# Editing a nanobody against the flagellar protein FlgN

Target, FlgN from Dethiobacter sp. (possibly a single domain): MFEAVTLIKVMEEERAVMSRLLGVILKEREGIVNCDPALLTECLKEKGKLKASLDDLEKKRATAADEKSLREIMPEADQEEQGKLVSLQLDLKVSAREARALSMANILLFKQSLSFMEQLWQGIWDSKGQHYNESGEMAGSPLTGKLVSSSA

Starting binder, a 124-residue nanobody: EVQLVESGGGLVRAGGSLRLSCAASLRISFRAIFAMGWFRQDPGKEREFVAAIEGSDGSTSYPDSVKGRFTISKDNARNAVYLQMNNLKPEDTAVYYCAVNFDGSLGESGYAYWGQGTQVTVSS

The two are predicted to dock like this:
Amino acid sequence: MFEAVTLIKVMEEERAVMSRLLGVILKEREGIVNCDPALLTECLKEKGKLKASLDDLEKKRATAADEKSLREIMPEADQEEQGKLVSLQLDLKVSAREARALSMANILLFKQSLSFMEQLWQGIWDSKGQHYNESGEMAGSPLTGKLVSSSA
Amino acid sequence: EVQLVESGGGLVRAGGSLRLSCAASLRISFRAIFAMGWFRQDPGKEREFVAAIEGSDGSTSYPDSVKGRFTISKDNARNAVYLQMNNLKPEDTAVYYCAVNFDGSLGESGYAYWGQGTQVTVSS
């Protein structure tokens, strides 16, 4: 049985969880930029909880709507309830779009950060190799009779 | 990144009015934000809550010190929040900050992103 008040309450909860998810995605971006693995780990845990909550709320929304579309529900709601439902649907659509866009931007940013670290490491490795090659004997080292340990 | 930019501050005589504006530089829809707020702070003092507006239903909140004189509003189409300040008093002199709350926590701790602030000075 459909009750607009119940549906509105579920959608309001969904909106709140979506807002929290956006906040966590923004914190995740800060963690990537600042190379902060503790923050990234915290954000991963929070995102998991929030996504599970959204899955549960989506099921509750479908049940509260008696599996009907918003178009099918509107005749059964009064004018104030109709306004809230339309506004909440828009809020949820916008929030989902923003969360998806920010998540994709974070994935790209994270890949760029890993690629930069990989290039930096390759540069260190090349420099170290050139140092060995250029210093076939370690310059300035008294090498007579001593075992020279390789650094790497 | 979310960056908030305040504007509209300045010098005004007691009894006058100012309208502060806050815009996000990153395209985050205010429809997706739990609440937007205004805070103020004098140097060396604790930050004070001034006004908040909820993203969902537009409900507003004010402390007694500004209630009836200040009005917060938002424009979702322009992605902006405003603070209309009327009947200004010298004690309203402060740096005013815009902030956004994503997580719904009460009080200042729920506001994760802050602007750089705009100075409001009220002379006698």
């Amino acid at each position: 049985m459909f009750e607009a008040v119940t549906l509105i309450k579920v959608m309001e909860e969904e909106r709140a969880v979506m807002s929290r998810l956006l906040g966590v995605i923004l914190k995740e971006r800060e963690g990537i930029v600042n190379c902060d693995p503790a923050l990234l780990t915290e954000c991963l845990k929070e995102k998991g909880k929030l996504k599970a909550s959204l899955d549960d709320l989506e099921k509750k929304r479908a049940t509260a709507a008696d599996e009907k579309s918003l178009r099918e529900i509107m005749p059964e709601a009064d004018q104030e309830e109709q306004g809230k439902l339309v506004s909440l649907q828009l809020d949820l659509k916008v929030s989902a779009r923003e969360a998806r866009a920010l998540s994709m931007a974070n994935i790209l940013l994270f890949k760029q950060s890993l690629s930069f670290m990989e290039q930096l490491w390759q540069g260190i490795w090349d420099s170290k190799g050139q140092h060995y090659n250029e210093s076939g004997e370690m310059a300035g080292s008294p090498l007579t009779g001593k075992l020279v340990s390789s650094s790497a | 990144e979310v960056q908030l930019v305040e504007s509209g501050g300045g010098l005004v005589r007691a009894g006058g009015s100012l309208r502060l504006s806050c815009a996000a530089s990153l395209r985050i829809s205010f429809r997706a934000i739990f609440a937007m707020g205004w805070f103020r702070q004098d140097p060396g003092k604790e930050r004070e809550f001034v006004a908040a507006i909820e993203g969902s239903d537009g409900s507003t909140s004010y402390p007694d010190s500004v209630k009836g004189r200040f009005t917060i509003s938002k424009d979702n189409a322009r992605n902006a929040v405003y603070l209309q300040m009327n009947n200004l008093k010298p004690e309203d002199t402060a740096v005013y900050y815009c902030a956004v709350n994503f997580d719904g926590s009460l009080g200042e701790s729920g506001y994760a992103y802050w602007g750089q602030g705009t100075q409001v000075t009220v002379s006698s």

The site lay on two helical stretches of the target, roughly R15 to E30 and S87 to L102. The binder met it mainly through its CDR1 and CDR3 loops, with one contact each from CDR2 and the framework. Residues are numbered sequentially along each chain, not by an antibody scheme. All structures and binding outcomes here were computed, and none was measured.

## 1. Mutant I33E, F102I

In CDR1, the backbone of I33 hydrogen-bonded to target R15. In CDR3, F102 lay against target S19, L22, G23 and L26, with backbone hydrogen bonds to S19 and R20. Editing both gave a far poorer predicted binder than the starting design. No reliable pose emerged; the added charge, the lost ring or both could have been responsible.

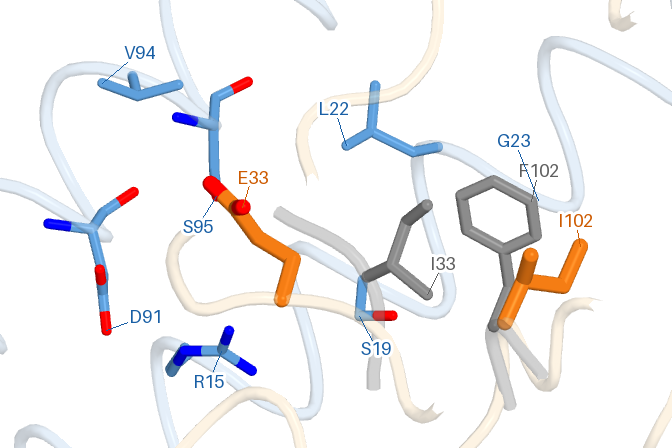
I33E and F102I, overlaid on the earlier pose near target R15, S19, L22 and D91, with old side chains gray, new ones orange and target residues blue. Only one of the repeated predictions is pictured each time, with dashes for its possible hydrogen bonds; the text counts only contacts that most of the models share.

## 2. Mutant F102D

This edit put aspartate in place of the ring covering target S19, L22, G23 and L26. The mutant was inferior by the score and could not be placed with confidence. A small, charged side chain probably suited this largely nonpolar patch badly.

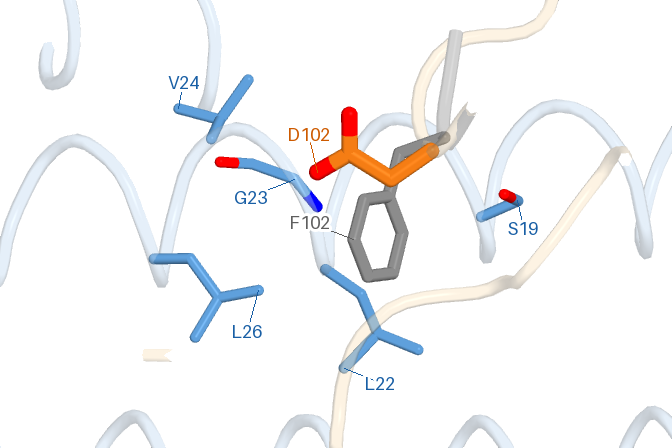
F102D, overlaid on the earlier pose near target S19, L22, G23 and L26.

## 3. Mutant I28F

I28 in CDR1 rested against target L102. Phenylalanine there made a poorer predicted binder, with an uncertain pose. Both residues are hydrophobic, so shape may have mattered as well as greasiness.

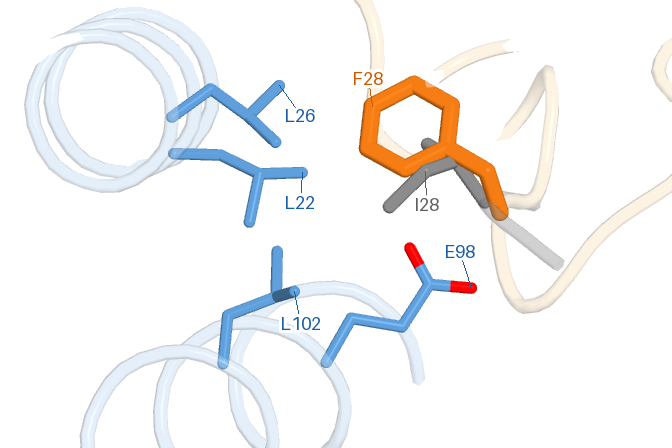
I28F with target L22, L26, E98 and L102.

## 4. Mutant F30Y, S56A

F30 in CDR1 only grazed target R15, while S56 in CDR2 sat against it. Adding a hydroxyl to one and removing it from the other left the design inferior by the score. Without a dependable pose or separate edits, the cause stayed open.

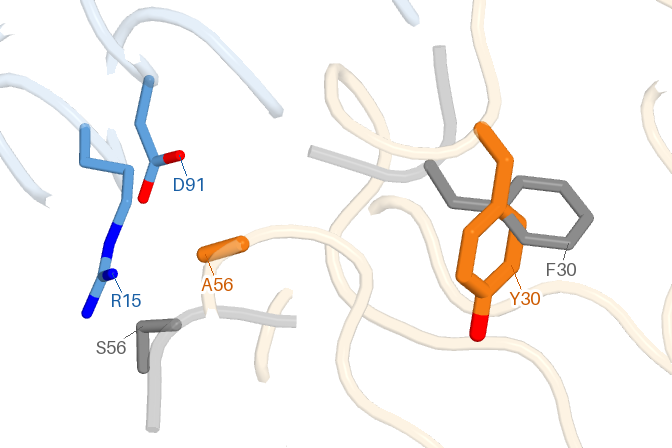
F30Y and S56A with target R15 and D91.

## 5. Mutant R31Y

R31 in CDR1 formed a salt bridge with target D91, leaned on L90 and hydrogen-bonded to R15 through its backbone. The tyrosine mutant was a much poorer predicted binder. Its placement was unresolved, but a neutral ring cannot form a salt bridge, which likely contributed.

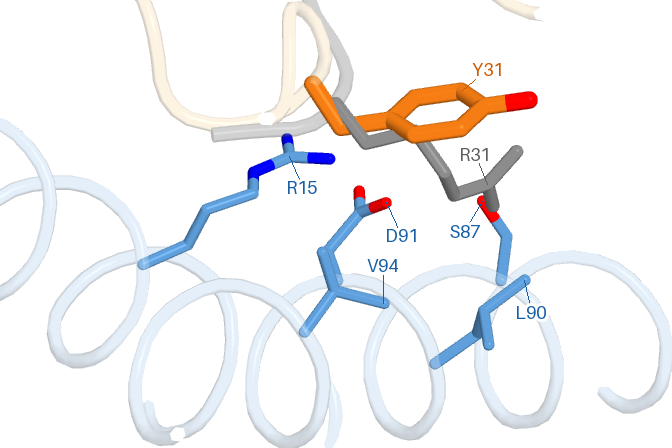
R31Y with target R15, L90, D91 and V94.

## 6. Mutant I33D

Aspartate replaced I33, whose only steady contact was the backbone hydrogen bond to target R15. By the score this mutant was far inferior, and it had no trustworthy pose. That bond alone does not explain the loss; possibly an acid, as in mutant 1, was unwelcome near target D91 and E98.

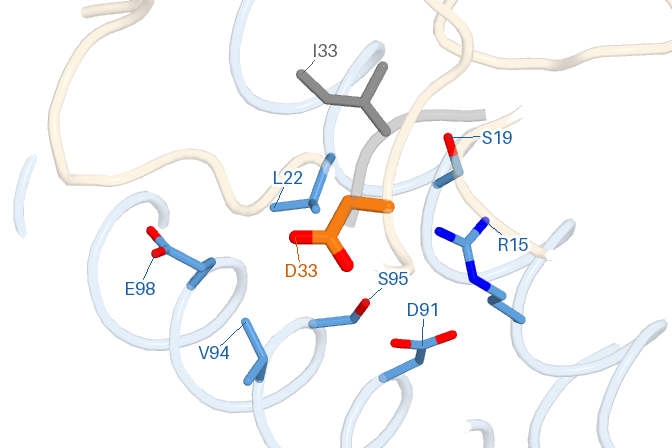
I33D, overlaid on the earlier pose near target R15, D91, V94 and E98.

## 7. Mutant F34T

F34 in CDR1 hydrogen-bonded to target S19 through its backbone. With threonine, the design was a poorer predicted binder and its docking was unclear. Threonine could make the same bond, so the ring may have been supporting the loop's shape.

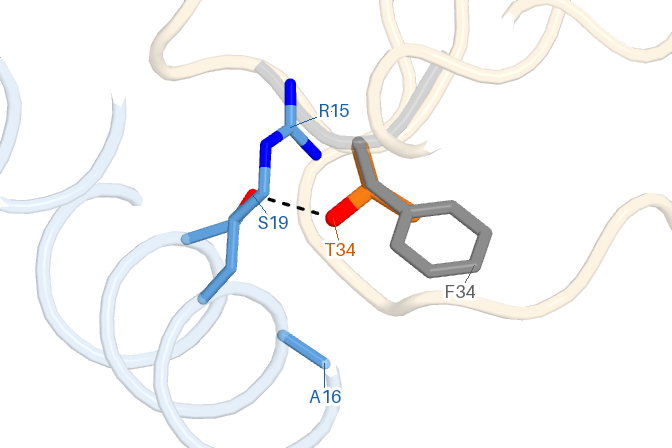
F34T with target R15, A16 and S19.

## 8. Mutant Y113V

Y113 in CDR3 lay against target L26 and E30 and hydrogen-bonded to E30. Shortening it to valine produced a design far inferior by the score. No convincing pose remained, plausibly because valine lacks both tyrosine's reach and its hydroxyl.

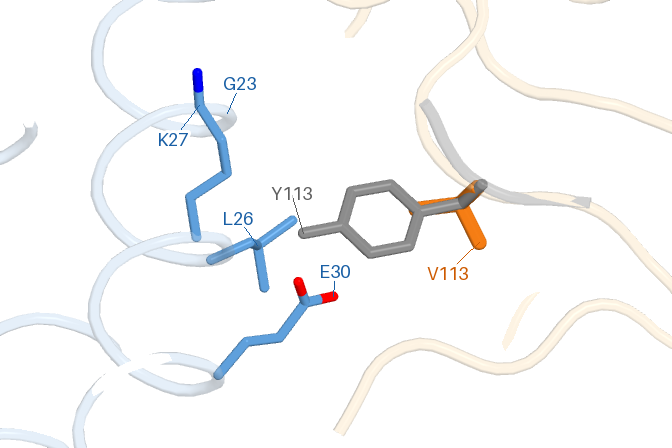
Y113V, overlaid on the earlier pose near target L26, K27 and E30.

## 9. Mutant F34D, S56Y

These edits changed F34, whose backbone bonded to target S19, and S56, which touched target R15. Together they made a much poorer predicted binder, with no settled orientation. Losing the F34 ring may have hurt again, though the bulk of tyrosine beside R15 could also have counted.

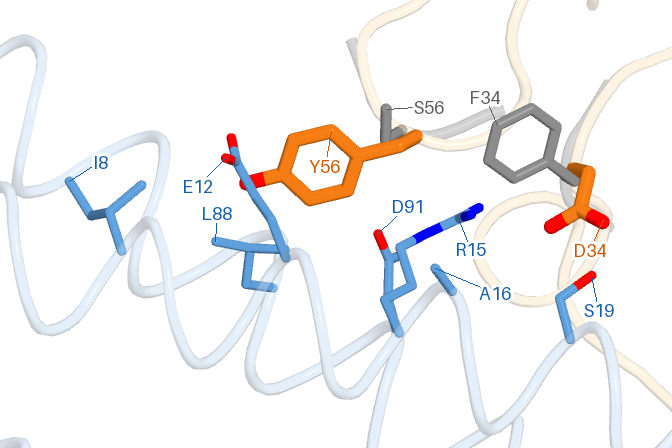
F34D and S56Y, overlaid on the earlier pose near target E12, R15, A16 and S19.

## 10. Mutant L26I, R31A

Binder L26 in CDR1 just brushed the target's own L26, while R31 engaged target R15, L90 and D91. The double mutant was far inferior by the score and lacked a credible pose. Given mutant 5, the missing arginine was the likelier cause, although L26I was never tested alone.

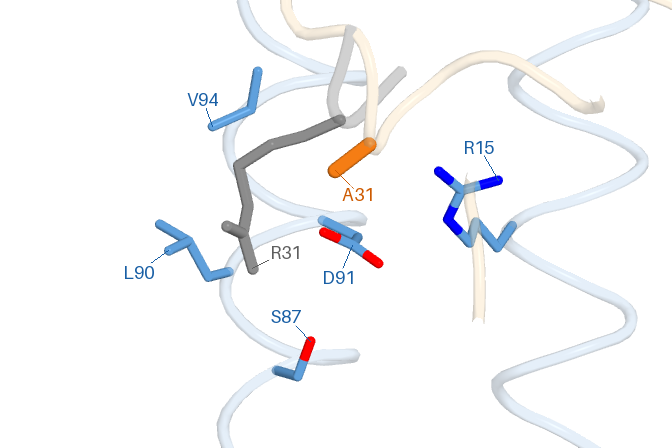
R31A, overlaid on the earlier pose near target R15, L90, D91 and V94.

## 11. Mutant I28T

Threonine kept the branching of I28 but brought a hydroxyl to its contact with target L102. The result was a poorer predicted binder, without a reliable pose. Taken with I28F, this suggested a preference for a medium-sized aliphatic side chain.

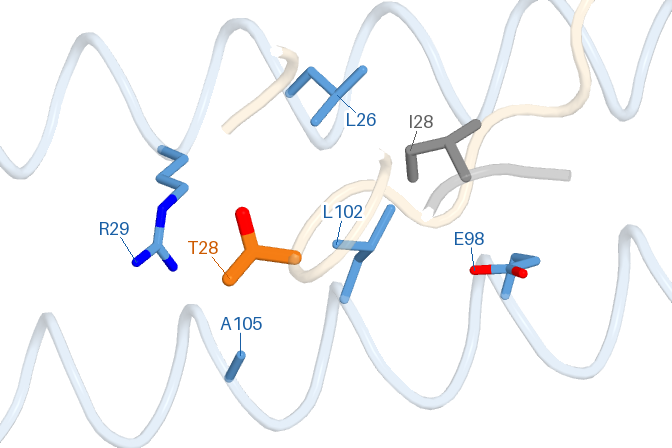
I28T, overlaid on the earlier pose near target L26, E98 and L102.

## 12. Mutant A35G

A35 in CDR1 had no lasting contact with the target. Removing its methyl group gave a better predicted binder, which became the current lead. G35 made no steady contact either, but binder F30 gained a backbone hydrogen bond to target R15, and R31 now nestled against its salt-bridge partner D91. Glycine perhaps let the loop settle more closely.

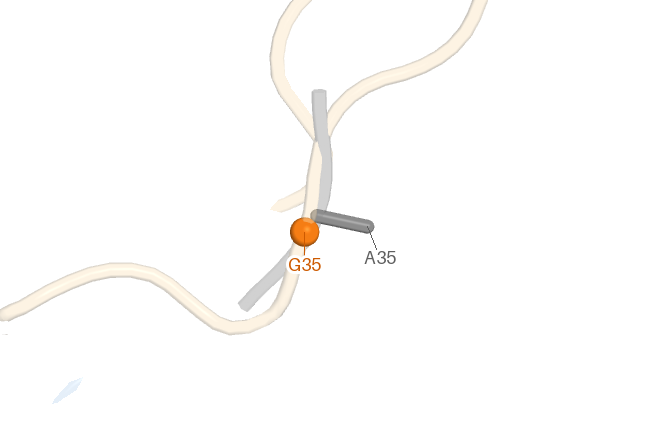
A35G, with no target residue near enough to draw.

## 13. Mutant R31S

In the current lead, R31 touched target L90, D91 and V94, keeping its salt bridge and its backbone bond to R15. Serine there was far inferior by the score, and the pose became uncertain. Like tyrosine and alanine, it lacks the long, positively charged arm that this spot seemed to need.

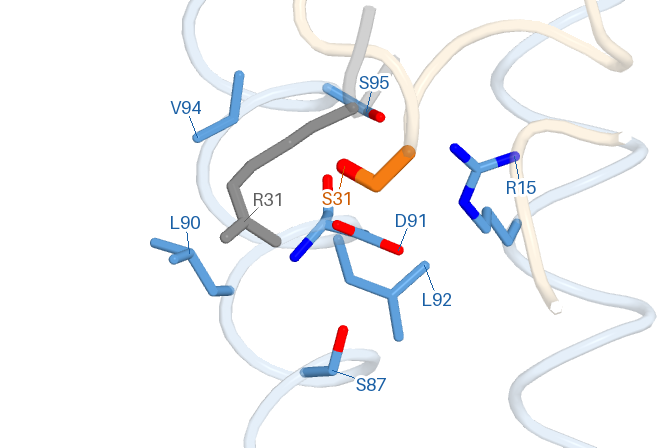
R31S, overlaid on the earlier pose near target R15, L90, D91 and V94.

## 14. Mutant Y113W

Y113 still rested on target L26 and hydrogen-bonded to E30. The tryptophan mutant proved a much poorer predicted binder than the current lead, with no dependable placement. Since both a smaller and a larger residue had cost heavily, tyrosine's particular shape and hydroxyl probably mattered.

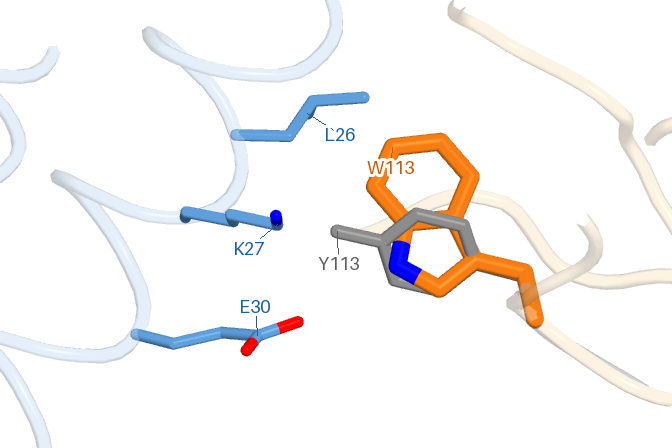
Y113W, overlaid on the earlier pose near target L26, K27 and E30.

## 15. Mutant S105K

S105 in CDR3 made no persistent contact with the target. Lysine there was superior by the score, and the edit joined A35G in the current lead. K105 formed no steady contact either, so the contacts did not explain the gain.

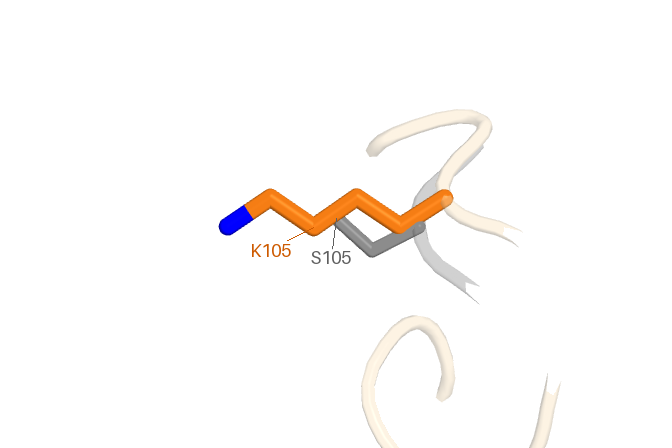
S105K, with no target residue near enough to draw.

## 16. Mutant F30L, E54R

In the current lead, F30 was only in marginal contact with target R15, and E54 in CDR2 had no steady partner on the target. The pair of edits yielded a better predicted binder, and both were kept. L30 made a backbone hydrogen bond to R15, while R54 remained without a stable contact. A slight reseating of CDR1 or the charge reversal might have helped, but neither edit was isolated.

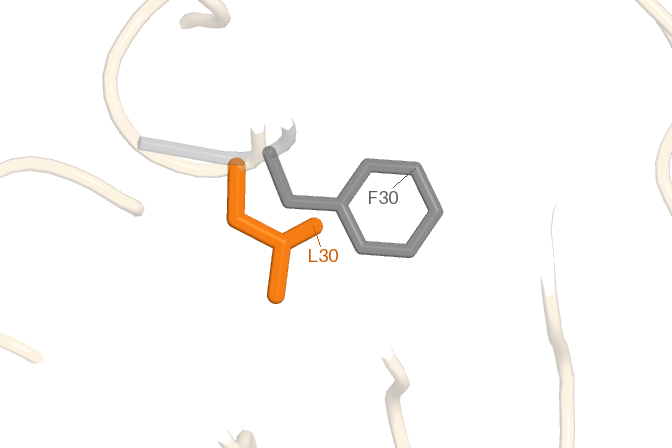
F30L and E54R, with no target residue near enough to draw.

## The final design and what the target favors

The best design overall carried F30L, A35G, E54R and S105K: EVQLVESGGGLVRAGGSLRLSCAASLRISLRAIFGMGWFRQDPGKEREFVAAIRGSDGSTSYPDSVKGRFTISKDNARNAVYLQMNNLKPEDTAVYYCAVNFDGKLGESGYAYWGQGTQVTVSS

It was a far better predicted binder than the start, although its interface was modelled with only moderate confidence.

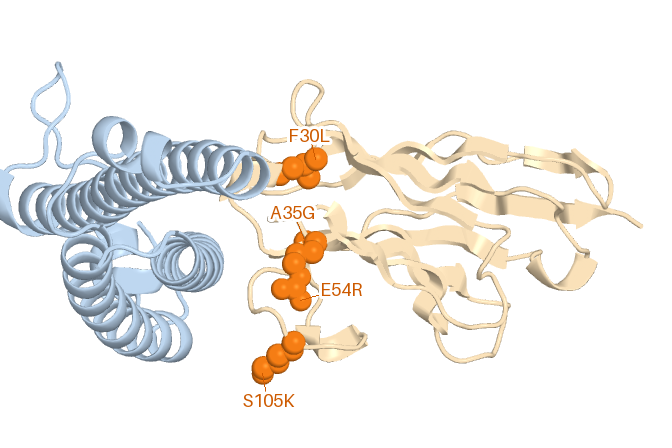
The whole final complex, with the target pale blue, the binder pale orange and the side chains that differ from the start as orange spheres.

The predictions favored three side-chain anchors on the binder. Arginine at 31 paired with target D91 and lay along L90 and V94. Phenylalanine at 102 covered target S19, L22, G23 and L26. Tyrosine at 113 rested on target L26 and hydrogen-bonded to E30. Position 28 did best as isoleucine, which in the final model joined V2 against target L26.

Around these ran a set of backbone hydrogen bonds, from binder L30, R31 and I33 to target R15, from F34 and F102 to S19, from F102 to R20, and from S29 to E98. Their side chains could still matter, since the predictions preferred isoleucine at 33 and phenylalanine at 34 over the polar replacements tried.

The predictions argued against acids at 33 and 102, neutral replacements for R31, and resizing Y113. They favored leaving the anchors intact and editing positions with little direct contact: glycine at 35, lysine at 105, and leucine at 30 together with arginine at 54.